# Reshaping a nanobody against a putative response regulator

The nanobody covered a mostly helical surface of a putative response regulator from Gammaproteobacteria, where lysines and an arginine lay among exposed aromatic side chains.

Target sequence: MRHINILVAEDQEDKSNAIVSVLRDKYPDVHFEYSVSYSGTAKKIKSQQFDIIILDMSMPNFDPKPGGKPSLKALAGKDIMTKMQYRKVSVPVIVVTQFDIFGRHSDAVSIDKLSVDLKKDFPEIFRGCVYYNTQSKSWEQELLKVTSEIING

Starting nanobody: QVQLQESGGGLVQAGGSLRLSCTTSGLTVSDYAMSWFRQAPGEEREFVGAIDRDDDDTDYADSVKGRFTISRDNAKNTFYLQMNSLKTEDTAVYYCAAGEGYFLYNAESADYWGQGTQVTVSS

The predicted pose of the binder on its target:
Amino acid sequence: MRHINILVAEDQEDKSNAIVSVLRDKYPDVHFEYSVSYSGTAKKIKSQQFDIIILDMSMPNFDPKPGGKPSLKALAGKDIMTKMQYRKVSVPVIVVTQFDIFGRHSDAVSIDKLSVDLKKDFPEIFRGCVYYNTQSKSWEQELLKVTSEIING
Amino acid sequence: QVQLQESGGGLVQAGGSLRLSCTTSGLTVSDYAMSWFRQAPGEEREFVGAIDRDDDDTDYADSVKGRFTISRDNAKNTFYLQMNSLKTEDTAVYYCAAGEGYFLYNAESADYWGQGTQVTVSS
């Protein structure tokens, strides 16, 4: 029997650990891989097979390096999904993000509008948005719901 | 004022090679998604290939994969298309394009276009 492989694409270690803890508690046999930047995520998707990708929308463009200063890349997750769609990589994606408003100035969007847009733009890939909030556990149940729909559906 | 200018087109025999250059002014190639498109007479403009803005990863149309190679030289602010094993079907006007985001796959998303350079592949 093949194990389920999940990529967690998230640069914040505490958030990544929280996501993994929730999923491992319910699915103890899942294997996790990690990426912390746009470029690191793109390389892993190109070189490995995954059953689910947990994806933050904002990540540094490159992995941290001595003497380097990667920039935060707003909507990095959208660009990952664009690349996946062109390459016909139809792995289910769950977006887990701390920000409920994306963009700046007149282009700001709510997480609800982002979710609608992502479903429209990536119907074979995008499975849902989960708003990560350390003050509540509702995101845990949302993550488990979307994950179970992917695994059981 | 942004200008993209293609060069290096011409007549070449099938099986031959050609290298196109796109020199830019008014923009920095590393700040934009850069792509090559082509258009044969009577056809719609077709995606040829793109280079990732940040990490030099590339994508190609299936019709050119394995034969064409995209690269850039940030110091010269120049974007390249190396075309090998050319076929008569590669005959087209080739366009350099720039847009926002990491990859530019769709012509409709391009913000800037070059004027094009003719590539003619004879049998």
């Amino acid at each position: 029997m093949r194990h389920i492989n999940i990529l967690v694409a998230e640069d914040q270690e505490d958030k990544s650990n929280a996501i993994v803890s929730v999923l491992r508690d319910k699915y103890p046999d899942v294997h996790f891989e990690y990426s912390v930047s746009y470029s690191g995520t793109a390389k892993k998707i190109k070189s490995q097979q995954f059953d689910i990708i947990i994806l933050d929308m904002s990540m540094p463009n490159f992995d941290p390096k001595p003497g380097g200063k990667p920039s935060l890349k707003a909507l990095a997750g959208k660009d990952i999904m664009t690349k996946m769609q062109y390459r016909k990589v139809s792995v289910p994606v769950i977006v887990v993000t701390q920000f409920d408003i994306f963009g700046r100035h007149s282009d700001a969007v709510s997480i609800d509008k982002l979710s609608v847009d992502l479903k429209k733009d990536f119907p074979e890939i995008f499975r849902g948005c989960v708003y990560y909030n350390t003050q509540s556990k509702s995101w845990e149940q949302e993550l488990l719901k979307v994950t179970s729909e992917i695994i059981n559906g | 004022q942004v200008q993209l200018q293609e060069s290096g087109g011409g007549l070449v025999q099938a099986g031959g090679s050609l290298r196109l250059s796109c020199t830019t002014s008014g923009l920095t190639v590393s700040d934009y998604a850069m792509s090559w498109f082509r258009q044969a007479p009577g056809e719609e403009r077709e995606f040829v290939g793109a280079i990732d803005r940040d990490d030099d990863d590339t994508d190609y149309a299936d019709s050119v994969k394995g034969r064409f190679t995209i690269s850039r030289d940030n110091a010269k602010n120049t974007f390249y298309l190396q075309m090998n094993s050319l076929k008569t079907e590669d005959t087209a006007v080739y366009y350099c394009a720039a847009g926002e985001g990491y990859f530019l796959y769709n012509a409709e998303s391009a913000d800037y276009w070059g004027q094009g350079t003719q590539v003619t592949v004879s049998s």

Residues are numbered sequentially along each chain, not by an antibody scheme. All structures and outcomes came from computed predictions, not measurements.

At the start, the binder's CDR2 presented Asp52, Asp57 and Asp59 to target Lys46, Lys83 and Arg87. Its CDR3 laid Tyr102, Phe103 and Tyr105 along the surface, while framework Phe47 and Tyr60 met target Tyr86. Each mutant was built on and compared with the best design so far, called the reference.

## 1. Asp55→Ser + Asp57→Asn + Tyr102→Gln

This mutant came out behind the starting design in the prediction. It had no reliable pose, so its contacts were unknown. In CDR2, Asp55 had only grazed target Ser39, but Asp57 had formed salt bridges with target Lys46, Lys83 and Arg87, which neutral asparagine cannot do. CDR3 also gave up a ring that had rested on target Tyr38, Lys73 and Asp79.

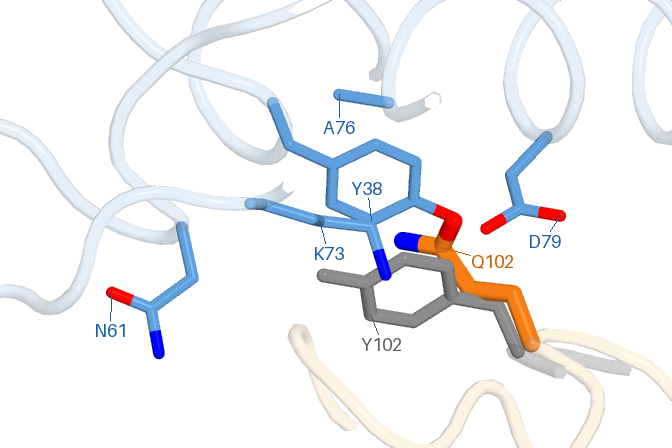
Tyr102→Gln laid onto the reference pose near target Tyr38, Lys73 and Asp79, with the old side chain gray, the new one orange and target residues blue. These views use one predicted model apiece and draw its polar contacts as dashes; the text follows the consensus of the predictions, so the two can differ.

## 2. Asp59→Pro + Tyr102→His

Predicted binding was weaker, and the binder could not be placed with confidence. Asp59 had lain against target Tyr86 and paired with target Arg87. Proline removes that charge and constrains the backbone, a plausible cost, though the smaller ring at binder position 102 may also have mattered.

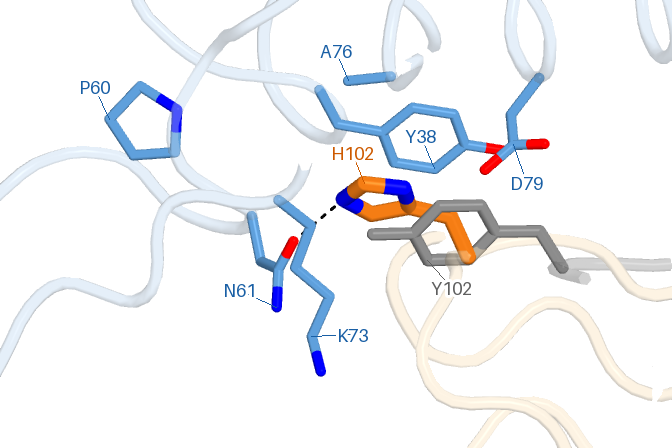
Tyr102→His beside target Tyr38, Lys73 and Asp79.

## 3. Asp57→Tyr + Thr58→Gln

The pair fell behind in the prediction, leaving no trustworthy pose. Binder Thr58 had scarcely reached target Arg87, so the likelier cause was putting a bulky, neutral ring where Asp57 had met a cluster of positive charges.

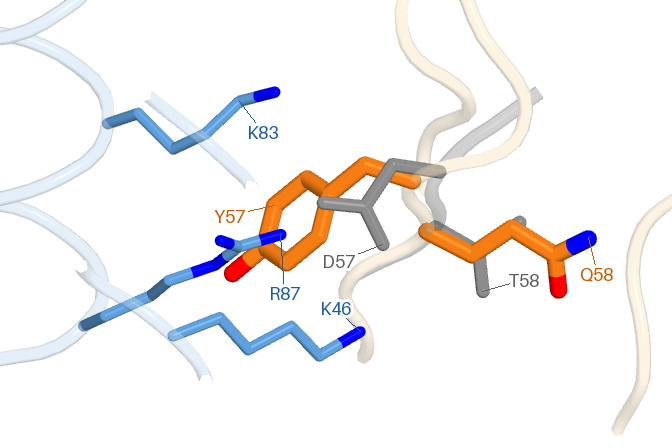
Asp57→Tyr + Thr58→Gln laid onto the reference pose near target Lys46, Lys83 and Arg87.

## 4. Asp54→Tyr + Tyr102→Gln + Phe103→Leu

Predicted binding was stronger, and this mutant became the reference. Binder Asp54 had rested only on target Phe62, whereas tyrosine spread across Tyr38, Asn61, Phe62 and Lys73, a patch that plausibly suits a broad ring. In CDR3, Gln102 left target Tyr38 but hydrogen-bonded to Lys73, and Leu103 added target Thr82 to its contact with Lys83. Binder Arg53 also no longer sat near the like charge of target Lys73. No single mutation could be credited.

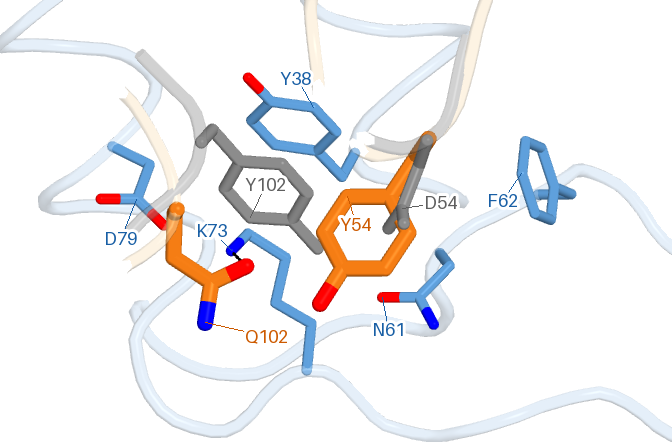
Asp54→Tyr and Tyr102→Gln among target Tyr38, Asn61, Phe62, Lys73 and Asp79.

## 5. Tyr54→Asn + Asp55→Glu + Asp59→Tyr

This combination came out far behind in the prediction, with no dependable pose. It removed the new ring, lengthened a side chain that had hydrogen-bonded to target Ser39, and took away the charge facing target Arg87. Any of these CDR2 changes could have contributed.

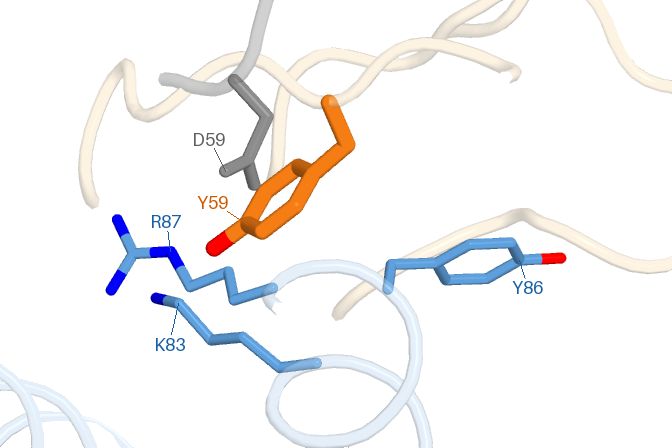
Asp59→Tyr near target Lys83, Tyr86 and Arg87.

## 6. Gly101→Asp + Asn106→Lys

The prediction put this mutant ahead, and both CDR3 mutations were kept. Neither original residue had touched the target steadily. Afterwards, Asp101 merely brushed target Asp79 and Lys106 still had no steady partner, so contacts did not explain the gain.

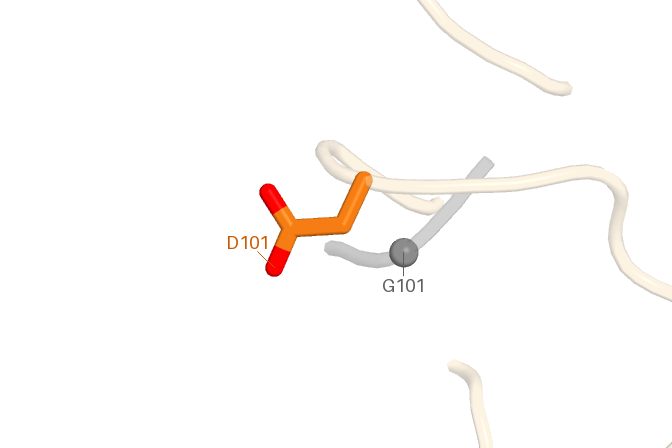
Gly101→Asp, with no target residue close enough to be drawn.

## 7. Ser30→Lys + Leu104→Ile + Ala107→Glu + Ser109→Asn

Modelled binding strengthened, making this the new reference. None of these CDR1 and CDR3 positions held a steady target contact before or after. Elsewhere, binder Tyr54 gained a hydrogen bond to target Asn61, and binder Arg53 formed a salt bridge with target Asp79, though it again neared Lys73. The effect may have been indirect, through loop positioning.

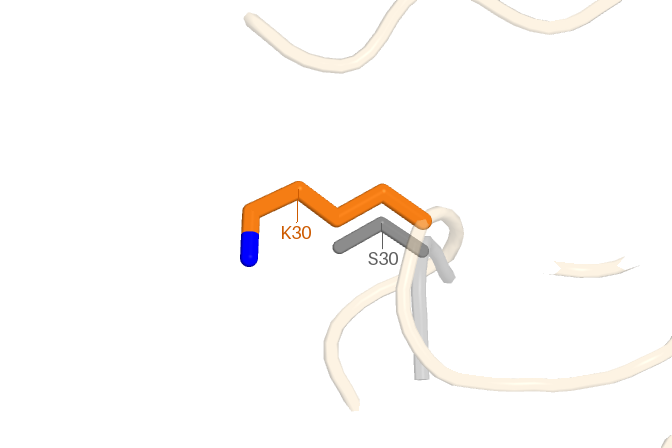
Ser30→Lys, with no target residue near enough to be shown.

## 8. Asp52→Tyr + Arg53→Lys + Tyr54→Asn

Predicted binding weakened. Binder Asp52 had hydrogen-bonded to target Tyr38 and paired with Lys83, but tyrosine only leaned on Lys83. Lys53 lost the bridge to target Asp79, and Asn54 barely reached the patch the ring had covered. The pose shifted, letting binder Asp55 take over Asp52's partners, while binder Asp57 lost target Lys46.

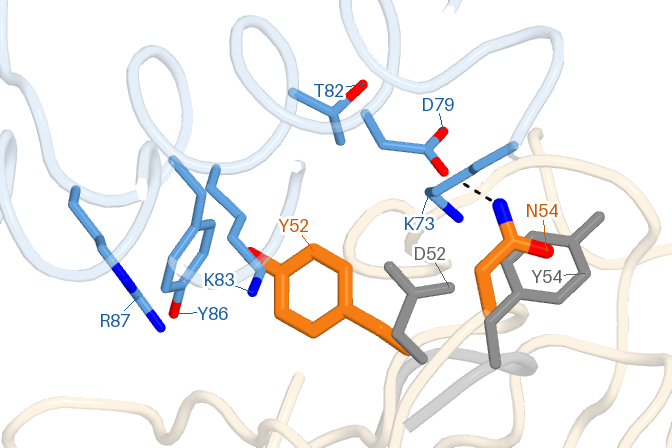
Asp52→Tyr and Tyr54→Asn, with the reference laid onto the new pose near target Lys73, Asp79, Lys83 and Tyr86.

## 9. Asp57→Thr + Asp59→Asn

Binding was predicted to be much weaker, and no convincing pose emerged. Both replacements were small and polar, yet neither could keep the salt bridges to target Lys46, Lys83 and Arg87. This suggested that the CDR2 pair needed negative charge, beyond simple polarity.

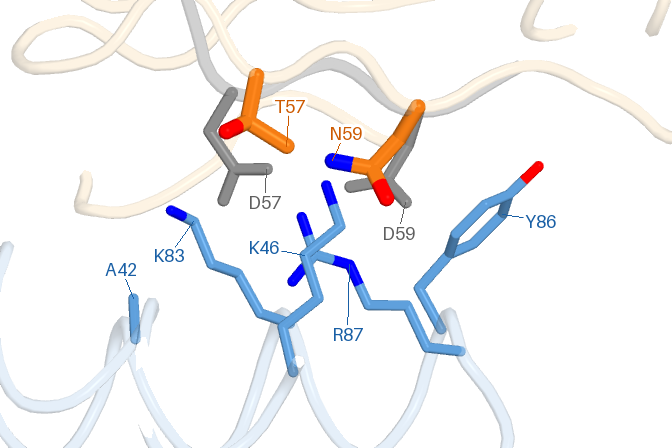
Asp57→Thr + Asp59→Asn laid onto the reference pose near target Lys46, Lys83, Tyr86 and Arg87.

## 10. Arg53→Tyr + Leu103→Ala

The reference stayed ahead of this mutant in the prediction. Tyr53 only skimmed target Lys73 and Asp79, giving up arginine's salt bridge. Ala103 made a backbone hydrogen bond to target Asp79 but lost leucine's packing on Lys83. Binder Asp52 also ended up near target Asp79, a possible source of repulsion.

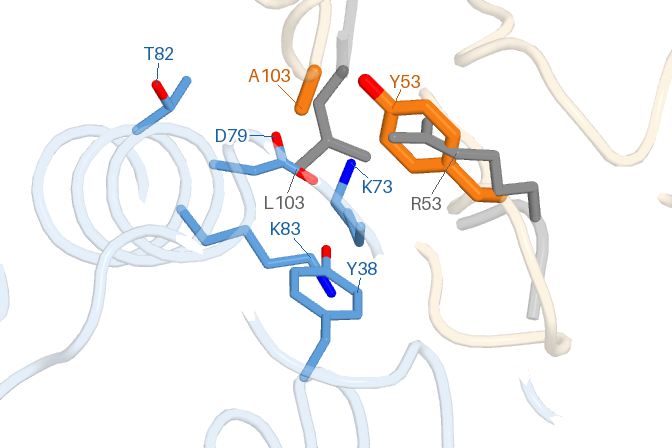
Arg53→Tyr + Leu103→Ala near target Lys73, Asp79, Thr82 and Lys83.

## 11. Asp52→Met + Thr58→Ile

A large drop in predicted binding followed. Methionine still lay against target Lys83 but lost both the salt bridge and the hydrogen bond to target Tyr38. Ile58 shed only faint contacts, and binder Tyr54 lost its hydrogen bond to target Asn61. Hydrophobic contact seemed a poor substitute for the carboxylate.

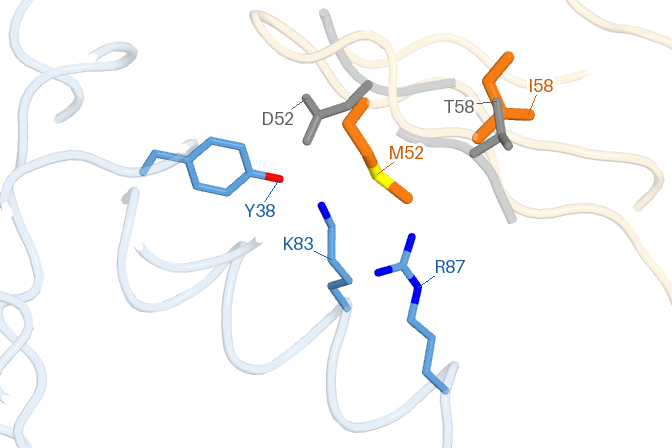
Asp52→Met + Thr58→Ile near target Tyr38, Lys83 and Arg87.

## 12. Tyr54→Asp + Leu103→Phe + Glu107→Ala

Restoring these starting residues left the mutant behind in the prediction. Asp54 only grazed target Asn61 and Lys73, and binder Arg53 lost its bridge to target Asp79. Phe103 met target Lys83 as leucine had, and position 107 stayed out of contact. Binder Gln102 gained contacts with target Tyr38 and Lys73, apparently too little to make up for the missing ring.

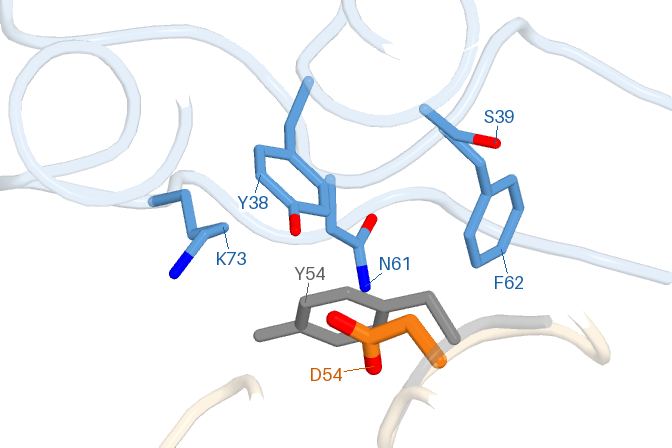
Tyr54→Asp beside target Tyr38, Asn61, Phe62 and Lys73.

## 13. Arg53→Pro + Tyr54→His

This mutant came out ahead in the prediction and became the reference. Histidine, a compact ring able to donate and accept hydrogen bonds, bonded to both target Asn61 and Asp79. It kept tyrosine's packing on target Tyr38 and Lys73, leaving Phe62 and reaching Ala76. Pro53 hardly touched the target, giving up the bridge to Asp79 but removing the like charge near Lys73. Binder Asp55 now lay on target Tyr38 and Phe62 and paired with Lys83. Proline may have helped shape the loop, but its effect was not isolated.

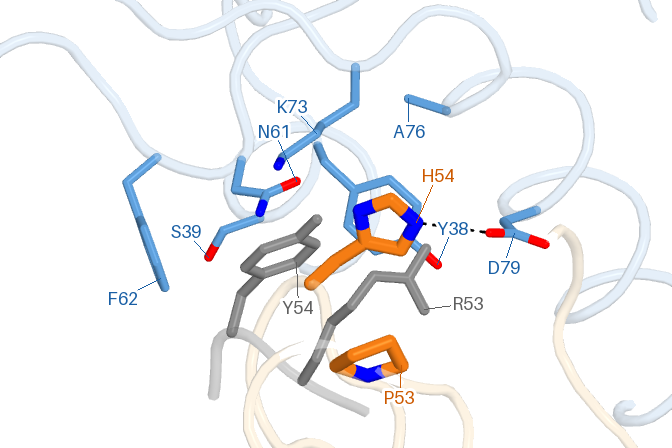
Arg53→Pro + Tyr54→His among target Tyr38, Asn61, Phe62, Lys73, Ala76 and Asp79.

## 14. Asp52→Ala + Pro53→Leu

Predicted binding was far weaker. Alanine lost the hydrogen bond to target Tyr38 and the salt bridge with Lys83, while Leu53 only brushed target Lys73. Neighbouring His54 moved toward target Phe62 and off Tyr38, Lys73 and Ala76, suggesting that the preceding residues helped position it.

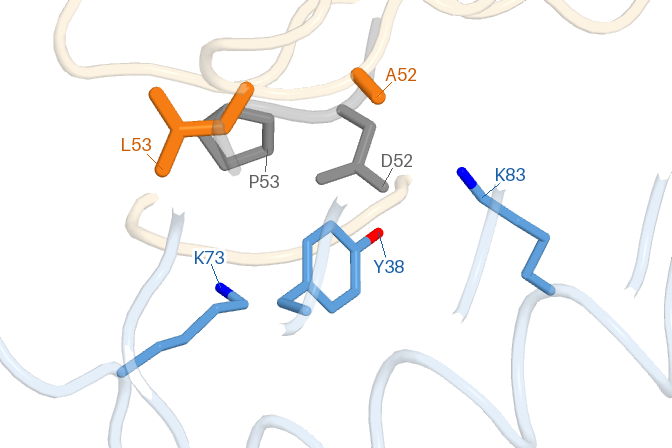
Asp52→Ala + Pro53→Leu near target Tyr38, Lys73 and Lys83.

## 15. His54→Asp + Asp59→Trp + Tyr105→Gln

The mutant trailed far behind in the prediction. Asp54 paired with target Lys73 but lost histidine's hydrogen bonds. Trp59 lay on target Lys83 and Tyr86 without the bridge to Arg87. Gln105 kept tyrosine's contacts with target Thr82 and Tyr86 and added hydrogen bonds, while binder Tyr60 lost its backbone bond to Tyr86. New salt bridges elsewhere evidently did not compensate.

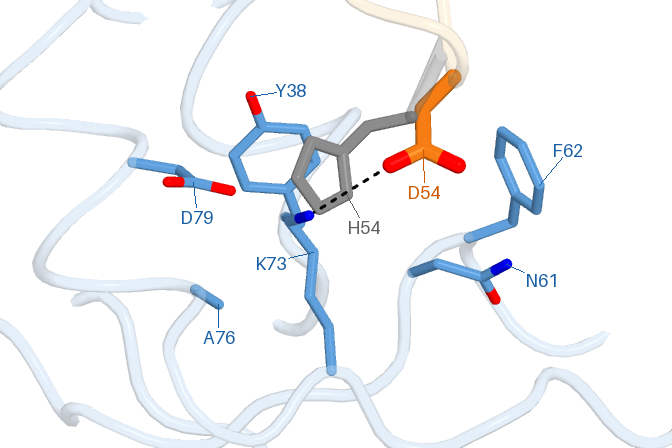
His54→Asp beside target Tyr38, Asn61, Phe62, Lys73 and Asp79.

## 16. His54→Gln + Gln102→Phe

Weaker binding was predicted for this pair. Gln54 kept the hydrogen bond to target Asn61 but lost Ala76 and Asp79, and binder Asp55 came off target Tyr38 and Phe62. Phe102 added target Leu75 to glutamine's contact with Lys78, which did not appear to offset those losses.

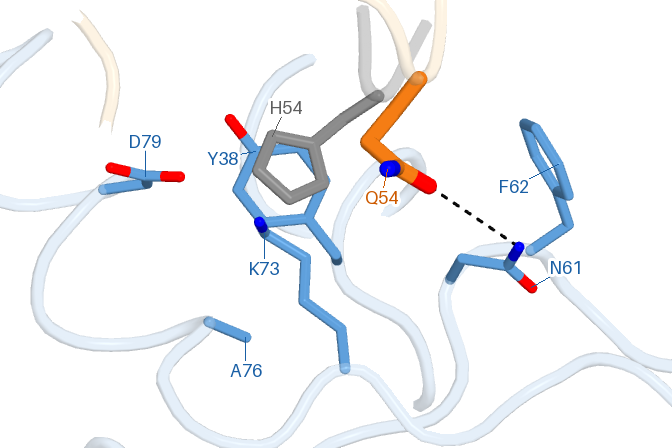
His54→Gln near target Tyr38, Asn61, Lys73, Ala76 and Asp79.

## The resulting design

Mutant 13, carrying the mutations of mutants 4, 6 and 7 with histidine replacing tyrosine at position 54, was the best overall. It came out far ahead of the start in the prediction, with a confidently modelled interface.

Final nanobody: QVQLQESGGGLVQAGGSLRLSCTTSGLTVKDYAMSWFRQAPGEEREFVGAIDPHDDDTDYADSVKGRFTISRDNAKNTFYLQMNSLKTEDTAVYYCAAGEDQLIYKEENADYWGQGTQVTVSS

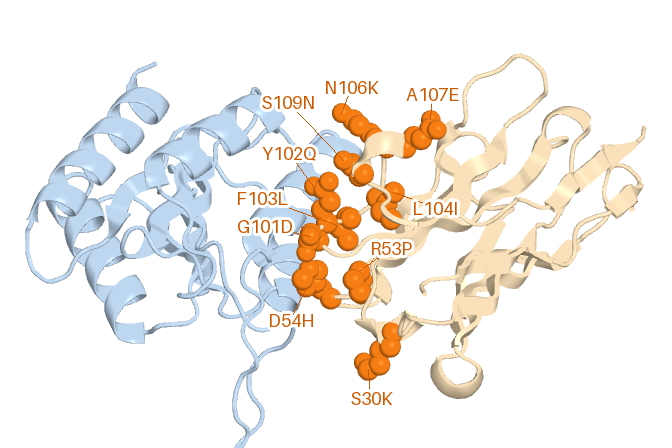
The final complex, with the target pale blue, the binder pale orange and side chains that differ from the start as orange spheres.

## What the target wants from a binder

The predictions favored an acidic CDR2, with Asp52 and Asp55 facing target Tyr38 and Lys83, and Asp57 and Asp59 facing target Lys46 and Arg87. At binder position 54 they favored a ring capable of hydrogen bonding, best of all histidine alongside Pro53, reaching target Asn61 and Asp79.

In the favored design, binder Leu103 packed on target Asp79 and Lys83, and Gln102 on target Lys78. Binder Phe47, Tyr60 and Tyr105 gathered around target Tyr86, although the two framework residues were never varied.

The predictions argued against neutral replacements for binder Asp52, Asp57 or Asp59, and against trading the ring at position 54 for aspartate, asparagine or glutamine. Because mutations always came in groups, these preferences were inferred from recurring patterns.